Target, a serine/threonine protein kinase from Streptomyces (possibly a single domain of it): MGRRAAKPTRTKGPGHPGPGHPGRRLLVTGAALAGTLLLATGPAQATTANVGGQVGGSHTYYGTARTVTAEGSHIYLKADSGGIAMKAFWYKCSDRSTRGADREVGSGTRQRLGSGFKAGTVYCLGAAADVVSPNKISWRGTLDWNVFS

Starting design, a 68-residue minibinder: MDYEEVRKKFDKYLKIQARLFKEYRRLRKAGLKGSEDYKKVRKKMKALNKAMNEFIKEYPFIPEEEEE

Co-folded model of the target and the binder:
Amino acid sequence: MGRRAAKPTRTKGPGHPGPGHPGRRLLVTGAALAGTLLLATGPAQATTANVGGQVGGSHTYYGTARTVTAEGSHIYLKADSGGIAMKAFWYKCSDRSTRGADREVGSGTRQRLGSGFKAGTVYCLGAAADVVSPNKISWRGTLDWNVFS
Amino acid sequence: MDYEEVRKKFDKYLKIQARLFKEYRRLRKAGLKGSEDYKKVRKKMKALNKAMNEFIKEYPFIPEEEEE
Repeated sequence: MGRRAAKPTRTKGPGHPGPGHPGRRLLVTGAALAGTLLLATGPAQATTANVGGQVGGSHTYYGTARTVTAEGSHIYLKADSGGIAMKAFWYKCSDRSTRGADREVGSGTRQRLGSGFKAGTVYCLGAAADVVSPNKISWRGTLDWNVFS
Repeated sequence: MDYEEVRKKFDKYLKIQARLFKEYRRLRKAGLKGSEDYKKVRKKMKALNKAMNEFIKEYPFIPEEEEE
């Protein structure tokens, strides 16, 4: 019957995307979700998601929250913007000033956005592209976290 | 439609984005910011970006949406 979570189900399998941002203020929706606790203490599992977004010339802060569950693990992004230069970074969803440095990603090279994360860290992505405001471009990518390479 | 098919279609949009961006940069480097051609290319870029945004919200991407 229900799984357990009575509410909106939970996040699921690997690739754990956070669904919500309803409200925006809630910051982490979806995540914990859930769970509560299901933070597993089992073996760390790589997590991969196919993502896409739009970005302009100023830093865009995306609101999808994701949780690092593997202690000491890293975050990588391989993005494709069609050849237009683009930078990406991680940031702590609850505090934008806690963030990684910009990394160049629009060339299609898989880039490490950050390393050595503590399990339980809830992070969000951000990006900026080499375009003049108010123009925006679109990109897609593969995001890996809970990984060591 | 599975991810591979969606990705192939999105990549066609990326090629168009690249062509428009190349023309946009050419016009700026030629000092033609403000010309009718420049205005036209910017209009096409905005329309394409809107179409791509609508496409990104379709499965199987997980959309990255801006937080205010």

All structures and binding effects here were predicted from modelled interfaces, not measured.

## Variant 1: P63V

Making P63V in the starting design sent predicted binding sharply up. Pro63, in the binder's C-terminal loop, had made a backbone hydrogen bond to target Thr64. Val63 instead packed against target Gly52 and Gly53, while binder Leu14 and Gln17 gained contact with target Ser138. Glycines leave a strand's backbone exposed, and a small branched side chain may cover that surface well. This variant became the running best.

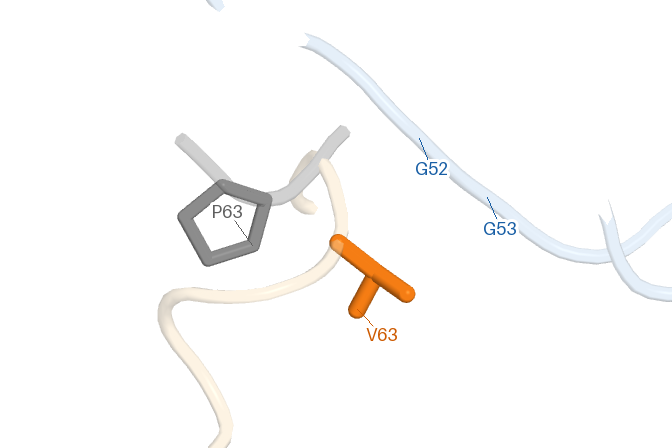
P63V beside target Gly52 and Gly53, with the old side chain gray, the new one orange and target residues blue. Only one of the repeated predictions is pictured each time, with dashes for its possible hydrogen bonds; only those that persist from model to model count as bonds in the text.

## Variant 2: Y24M, E64F, E67Q

This variant was logged as likely far looser than the running best. No reliable binding arrangement emerged. Binder Tyr24 had touched target Pro134, and Glu67 had paired backbones with target Tyr61. Binder Glu64 had paired backbones with target Gly52, hydrogen-bonded to Thr64 and formed a salt bridge with Arg66. Phenylalanine cannot supply that charge, though its share of the loss was not isolated.

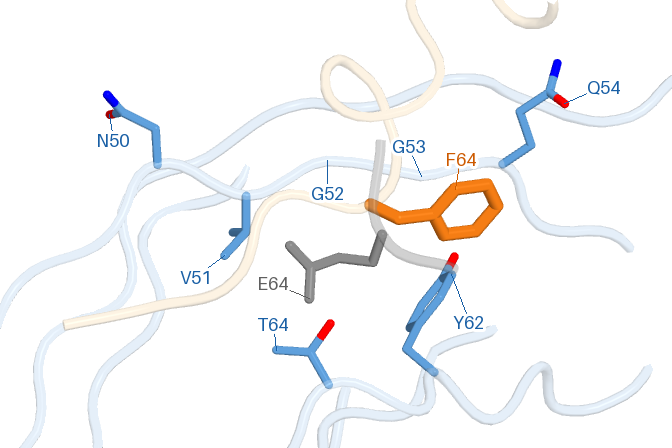
E64F laid onto the earlier pose, near target Gly52, Tyr62 and Thr64.

## Variant 3: E64D

With E64D introduced, predicted affinity fell steeply. Asp64 kept the backbone pairing with target Gly52 and the salt bridge to Arg66, but only touched Thr64 where glutamate had hydrogen-bonded to it. Shorter reach may have mattered in this background, although the contacts changed little for so large a drop.

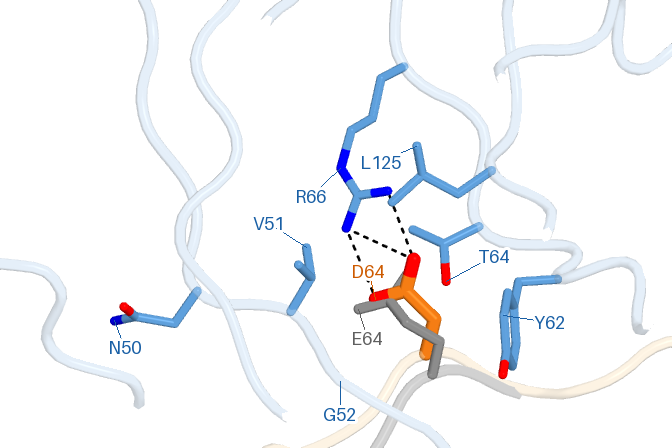
E64D among target Val51, Gly52, Tyr62, Thr64 and Arg66.

## Variant 4: R7W

After R7W, the binder likely bound about as before. Arg7, in the binder's first helix, had rested against target Arg140 despite their shared positive charge. Trp7 kept that contact without the repulsion and also reached target Asn50. The contacts did not explain why this brought no gain, and the running best kept Arg7.

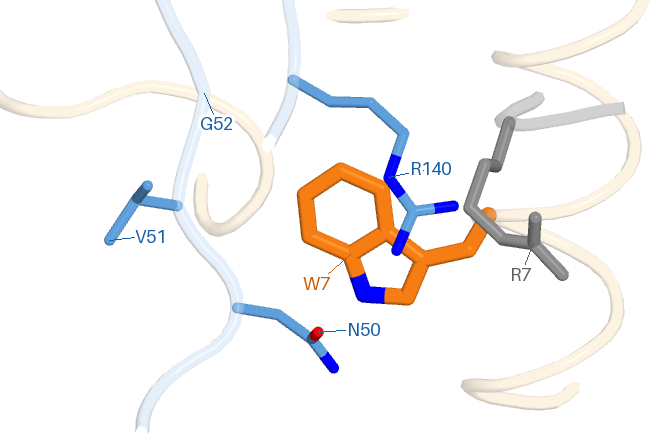
R7W beside target Asn50 and Arg140.

## Variant 5: Q17I, F21M, E68W

Carrying Q17I, F21M and E68W, the modelled complex appeared far less stable than the running best. The binder could not be placed with confidence. Its Gln17 had hydrogen-bonded to the backbone of target Ser81 and Ser138, Phe21 had lain against target Ile84, Val131 and Ser133, and Glu68 had formed a salt bridge with target Arg96. The mutations removed an amide, an aromatic ring and a charge, any of which could have mattered.

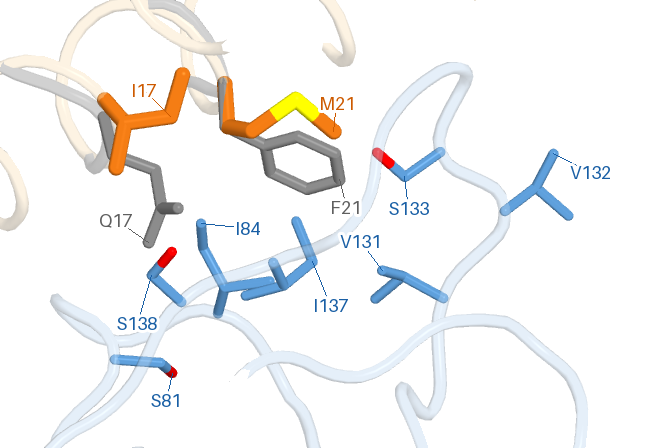
Q17I and F21M laid onto the earlier pose, near target Ser81, Ile84, Val131 and Ser138.

## Variant 6: E65Y, E67Y

Making E65Y and E67Y sent predicted binding far down. Glu65 and Glu67 had paired backbones with target Gly63 and Tyr61, respectively. The binder shifted, leaving Tyr65 against target Gly52 and Gly53 and Tyr67 paired with Gly63. The loop seemed to have slid along the target, and binder Tyr24 and Arg42 lost target Pro134.

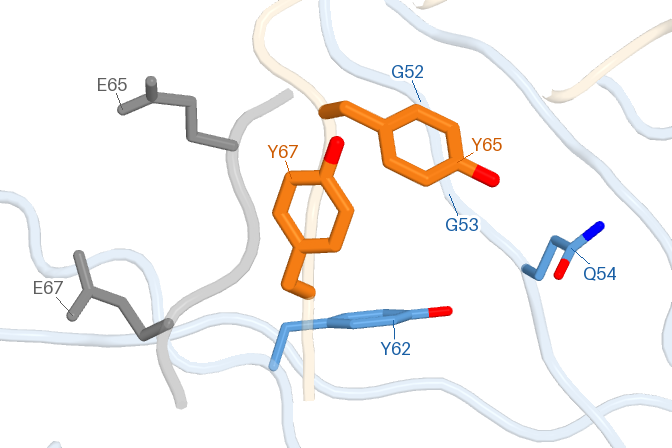
E65Y and E67Y near target Gly52, Gly53 and Tyr62, with the old binder laid onto the new pose.

## Variant 7: D11P, R42W, N49G

This combination was recorded as likely much looser than the running best. Pro11 lost the salt bridge Asp11 had made with target Arg140, and Gly49 only grazed target Asn135, which Asn49 had packed against. Trp42 kept arginine's contact with target Pro134 and added Ser133. Proline and glycine both tend to destabilize helices, so folding may have suffered along with the contacts.

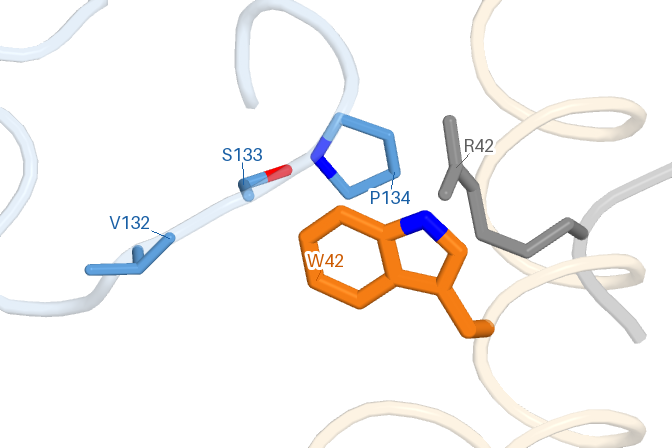
R42W beside target Val132, Ser133 and Pro134.

## Variant 8: E65F

With E65F introduced, computed affinity dropped sharply. Glu65's backbone pairing with target Gly63 disappeared, and Phe65 found no lasting partner. The binder moved, and its Leu14 and Gln17 lost their packing on target Ser138. As with tyrosine here, an aromatic ring may have favored another loop placement, even though the original bond involved only backbone.

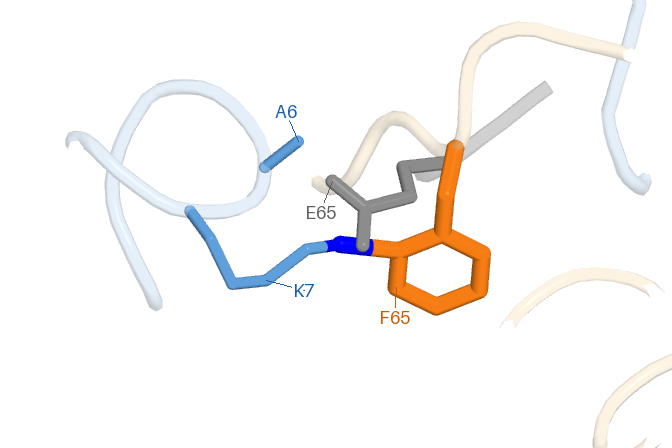
E65F with target Ala6 and Lys7.

## Variant 9: E66S

After E66S, the binder likely bound far more loosely. Glu66 had lain across target Thr60 and Tyr62 and formed a salt bridge with Lys136. Ser66, short and neutral, did neither and paired backbones with target Gly63 as the binder shifted. Glutamate's length and charge probably helped hold the loop in register.

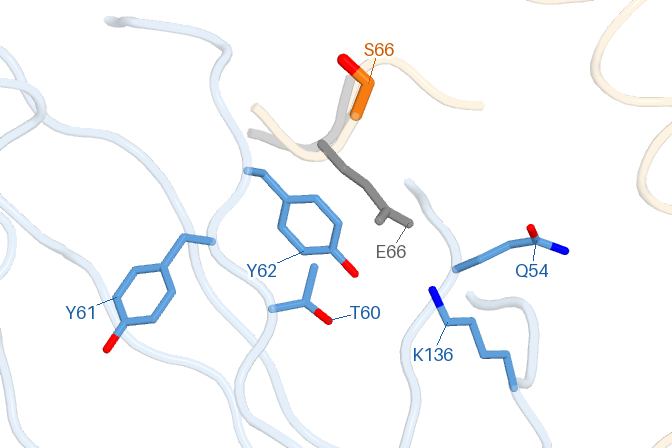
E66S near target Thr60, Tyr62 and Lys136.

## Variant 10: Y3V, R42Y, V63N

Carrying these mutations, the complex was predicted to be much less stable than the running best. Val3 lost Tyr3's hydrogen bond to target Asn50, while Tyr42 touched target Pro134 as arginine had. Asn63 stayed on target Gly52 and Gly53 and added a hydrogen bond to the Gly53 backbone. Burying a polar amide may have cost more than that bond returned, but no single mutation could be blamed.

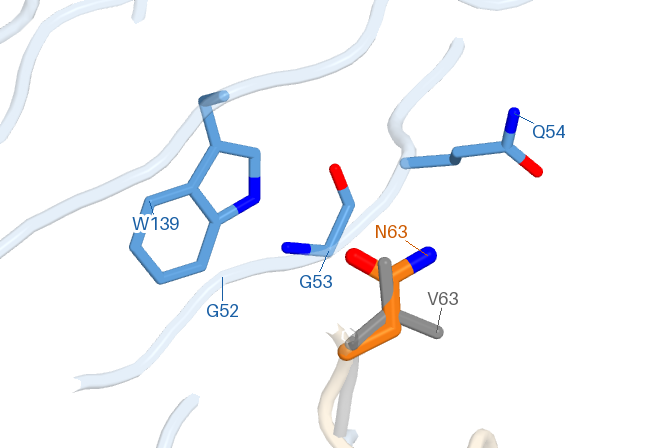
V63N beside target Gly52, Gly53, Gln54 and Trp139.

## Variant 11: Q17V, E64A

Making Q17V and E64A lowered predicted binding greatly. The modelling settled on no dependable complex. Valine could not reproduce Gln17's hydrogen bonds to target Ser81 and Ser138, nor alanine Glu64's salt bridge to target Arg66. Polar anchors were probably lost from helix and loop at once.

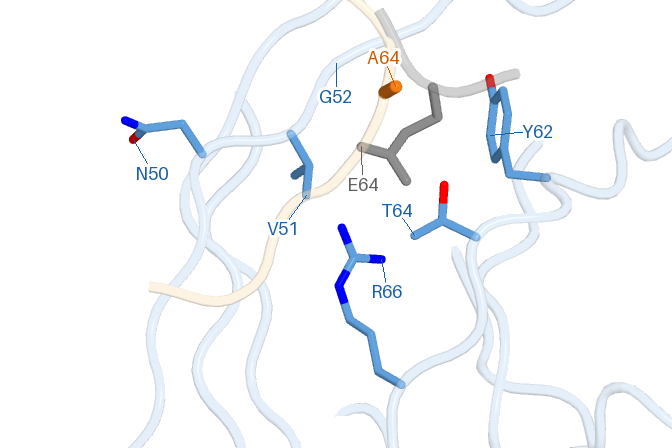
E64A laid onto the earlier pose, near target Tyr62, Thr64 and Arg66.

## Variant 12: R7Q, M45I

This pair was logged as likely far looser than the running best. Gln7 stayed against target Arg140 without arginine's repulsion. In the second helix, Met45 had packed against target Pro134, whereas Ile45 only brushed Asn135, and binder Tyr24 lost Pro134 too. Since tryptophan had been tolerated at position 7, the shorter, branched Ile45 was a plausible but unproven cause.

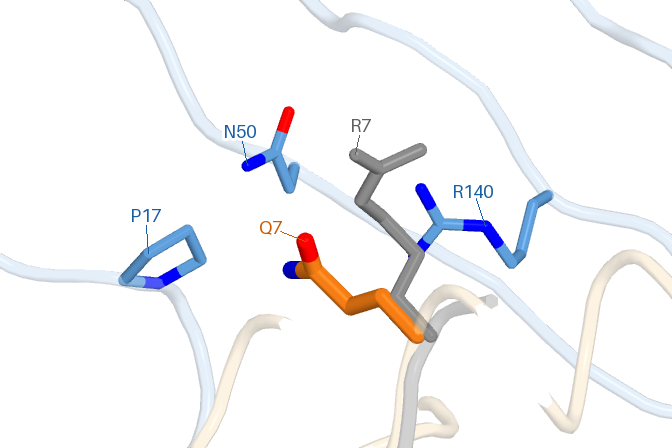
R7Q near target Asn50 and Arg140.

## Variant 13: Q17E, E64Y

With Q17E and E64Y introduced, expected affinity fell a long way. The binder's placement was again uncertain. Glutamate resembles Gln17 in shape but cannot normally donate hydrogen bonds to backbone carbonyls, such as those of target Ser81 and Ser138. Tyrosine removed the charge that had paired with target Arg66. Either could have contributed.

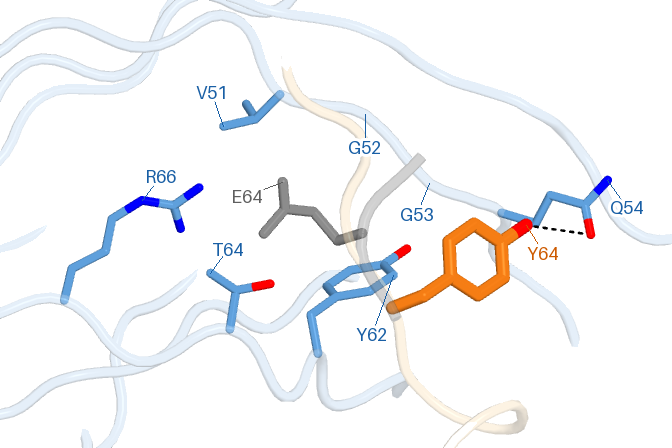
E64Y near target Gly52, Tyr62, Thr64 and Arg66.

## Variant 14: D11Y, I62E, E66I

After D11Y, I62E and E66I, the binder likely bound much more weakly. No trustworthy arrangement was found. Asp11 and Glu66 had formed salt bridges with target Arg140 and Lys136, respectively, and Ile62 had leaned on Arg140. A new acid at position 62 apparently could not make up for the combined changes.

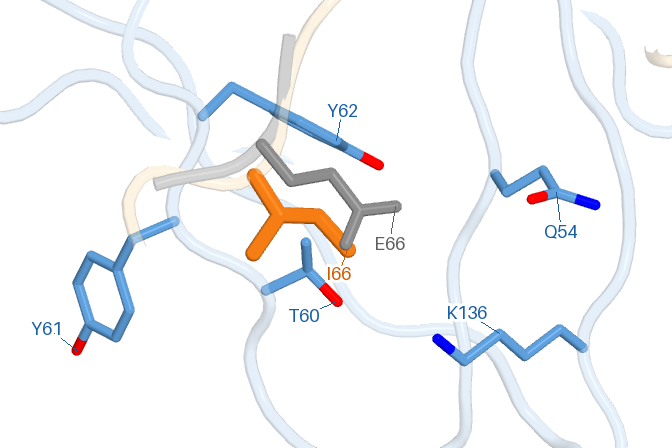
E66I near target Thr60, Tyr62 and Lys136.

## Variant 15: F10Y, V63Y, E64W

Carrying these aromatic substitutions, the modelled complex appeared far less stable than the running best. Tyr10 touched target Arg140 as Phe10 had, but the binder shifted. Tyr63 took over the backbone pairing with target Gly52, and Trp64 moved onto the glycines Val63 had covered, leaving no salt bridge from that position to target Arg66. The large rings may have pushed the loop out of register.

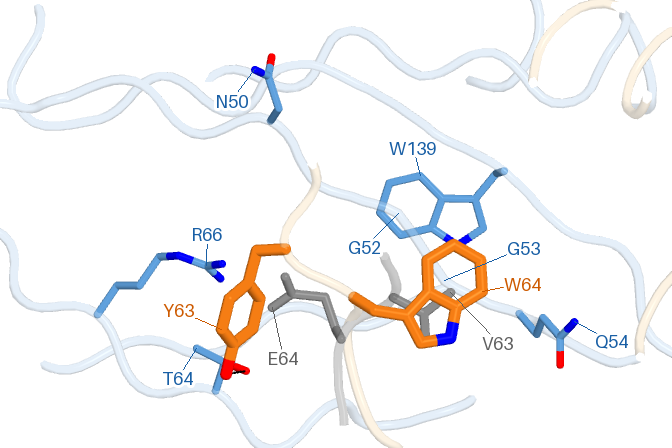
V63Y and E64W near target Gly52, Gly53, Thr64 and Arg66.

## Variant 16: R25Q, I62L

Making R25Q and I62L sent predicted binding up. Neither arginine nor glutamine at position 25 held a steady target contact. Ile62 had packed against target Arg140, whereas Leu62 lightly touched Val51, Gly52 and Gly53. Binder Arg7 gained packing on target Asn50, and Glu67 on target Tyr61. The loop may have settled more comfortably, but neither mutation was tested alone. Both were carried into the new running best.

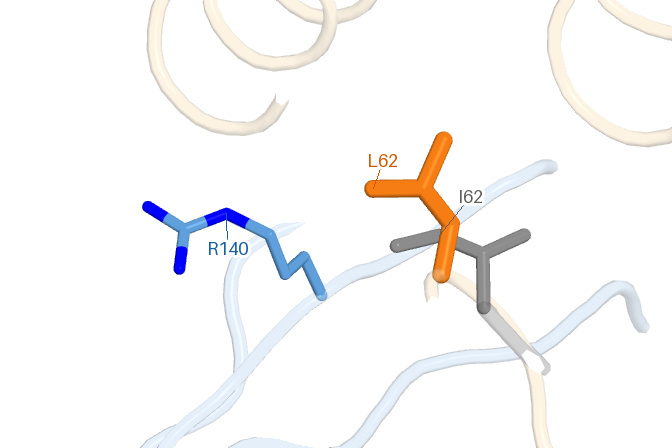
I62L beside target Arg140.

## Variant 17: E64F

E64F alone was recorded as likely far looser than the new running best. Phe64 lay against target Gly52 and Arg140, giving up glutamate's bonds to Gly52, Thr64 and Arg66. The binder shifted, and its Glu65 took over the Gly52 backbone pairing. This supported the idea that an acid at position 64 helped set the loop's register.

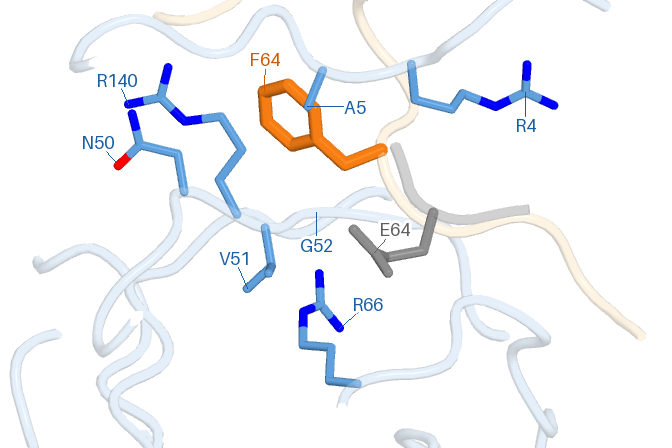
E64F near target Gly52, Arg66 and Arg140.

## Variant 18: A18G, N49F, E64D

With A18G, N49F and E64D introduced, predicted affinity rose. Ala18 had packed against target Gly82 and Ile84, which Gly18 only skimmed. Phe49 kept asparagine's contact with target Asn135 and added Lys136, whose long aliphatic stem can suit a ring. Asp64 retained the Gly52 pairing and Arg66 salt bridge but lost the hydrogen bond to target Thr64. E64D alone had fared much worse earlier, so the accompanying mutations or the changed background presumably made the difference. All three were kept.

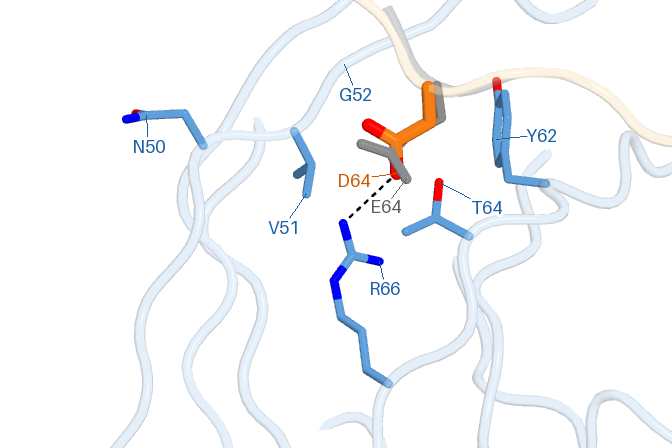
E64D among target Val51, Gly52, Tyr62 and Arg66.

## The overall best design

Variant 18 was the overall best. It carried A18G, R25Q, N49F, I62L, P63V and E64D, had a confidently modelled interface and was predicted to bind far better than the starting design.

Final sequence: MDYEEVRKKFDKYLKIQGRLFKEYQRLRKAGLKGSEDYKKVRKKMKALFKAMNEFIKEYPFLVDEEEE

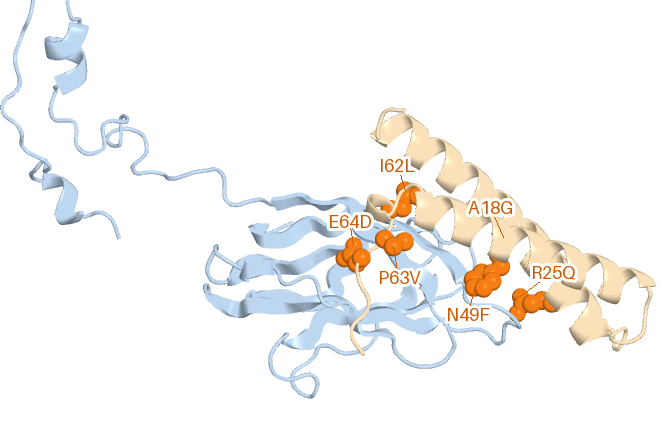
The final complex, with the target pale blue, the binder pale orange and side chains that differ from the start as orange spheres.

## What the predictions favor

The predictions favor a binder loop that pairs backbones with target Gly52, Tyr61 and Gly63. Valine at binder position 63, covering target Gly52 and Gly53, gave the only gain traced to a single mutation. Position 64 favors an acid facing target Arg66, with aspartate succeeding only alongside other changes. Glutamate is preferred over phenylalanine at 65, and over serine at 66, where it lies on target Thr60 and Tyr62.

On the helices, the favored design keeps Asp11 paired with target Arg140 and Gln17 bonded to the backbone of target Ser81 and Ser138. Its Phe21 rests on target Ile84 and Val131, and Tyr24, Met45 and Phe49 cover the target loop from Pro134 to Lys136. These preferences are less certain, because those positions changed only in combinations. Position 7 accepts arginine or tryptophan.

The predictions argue against aromatic residues at positions 63 to 65, against removing the acids that face target arginines and lysines, and against changes that slide the loop out of register, even when new contacts appear.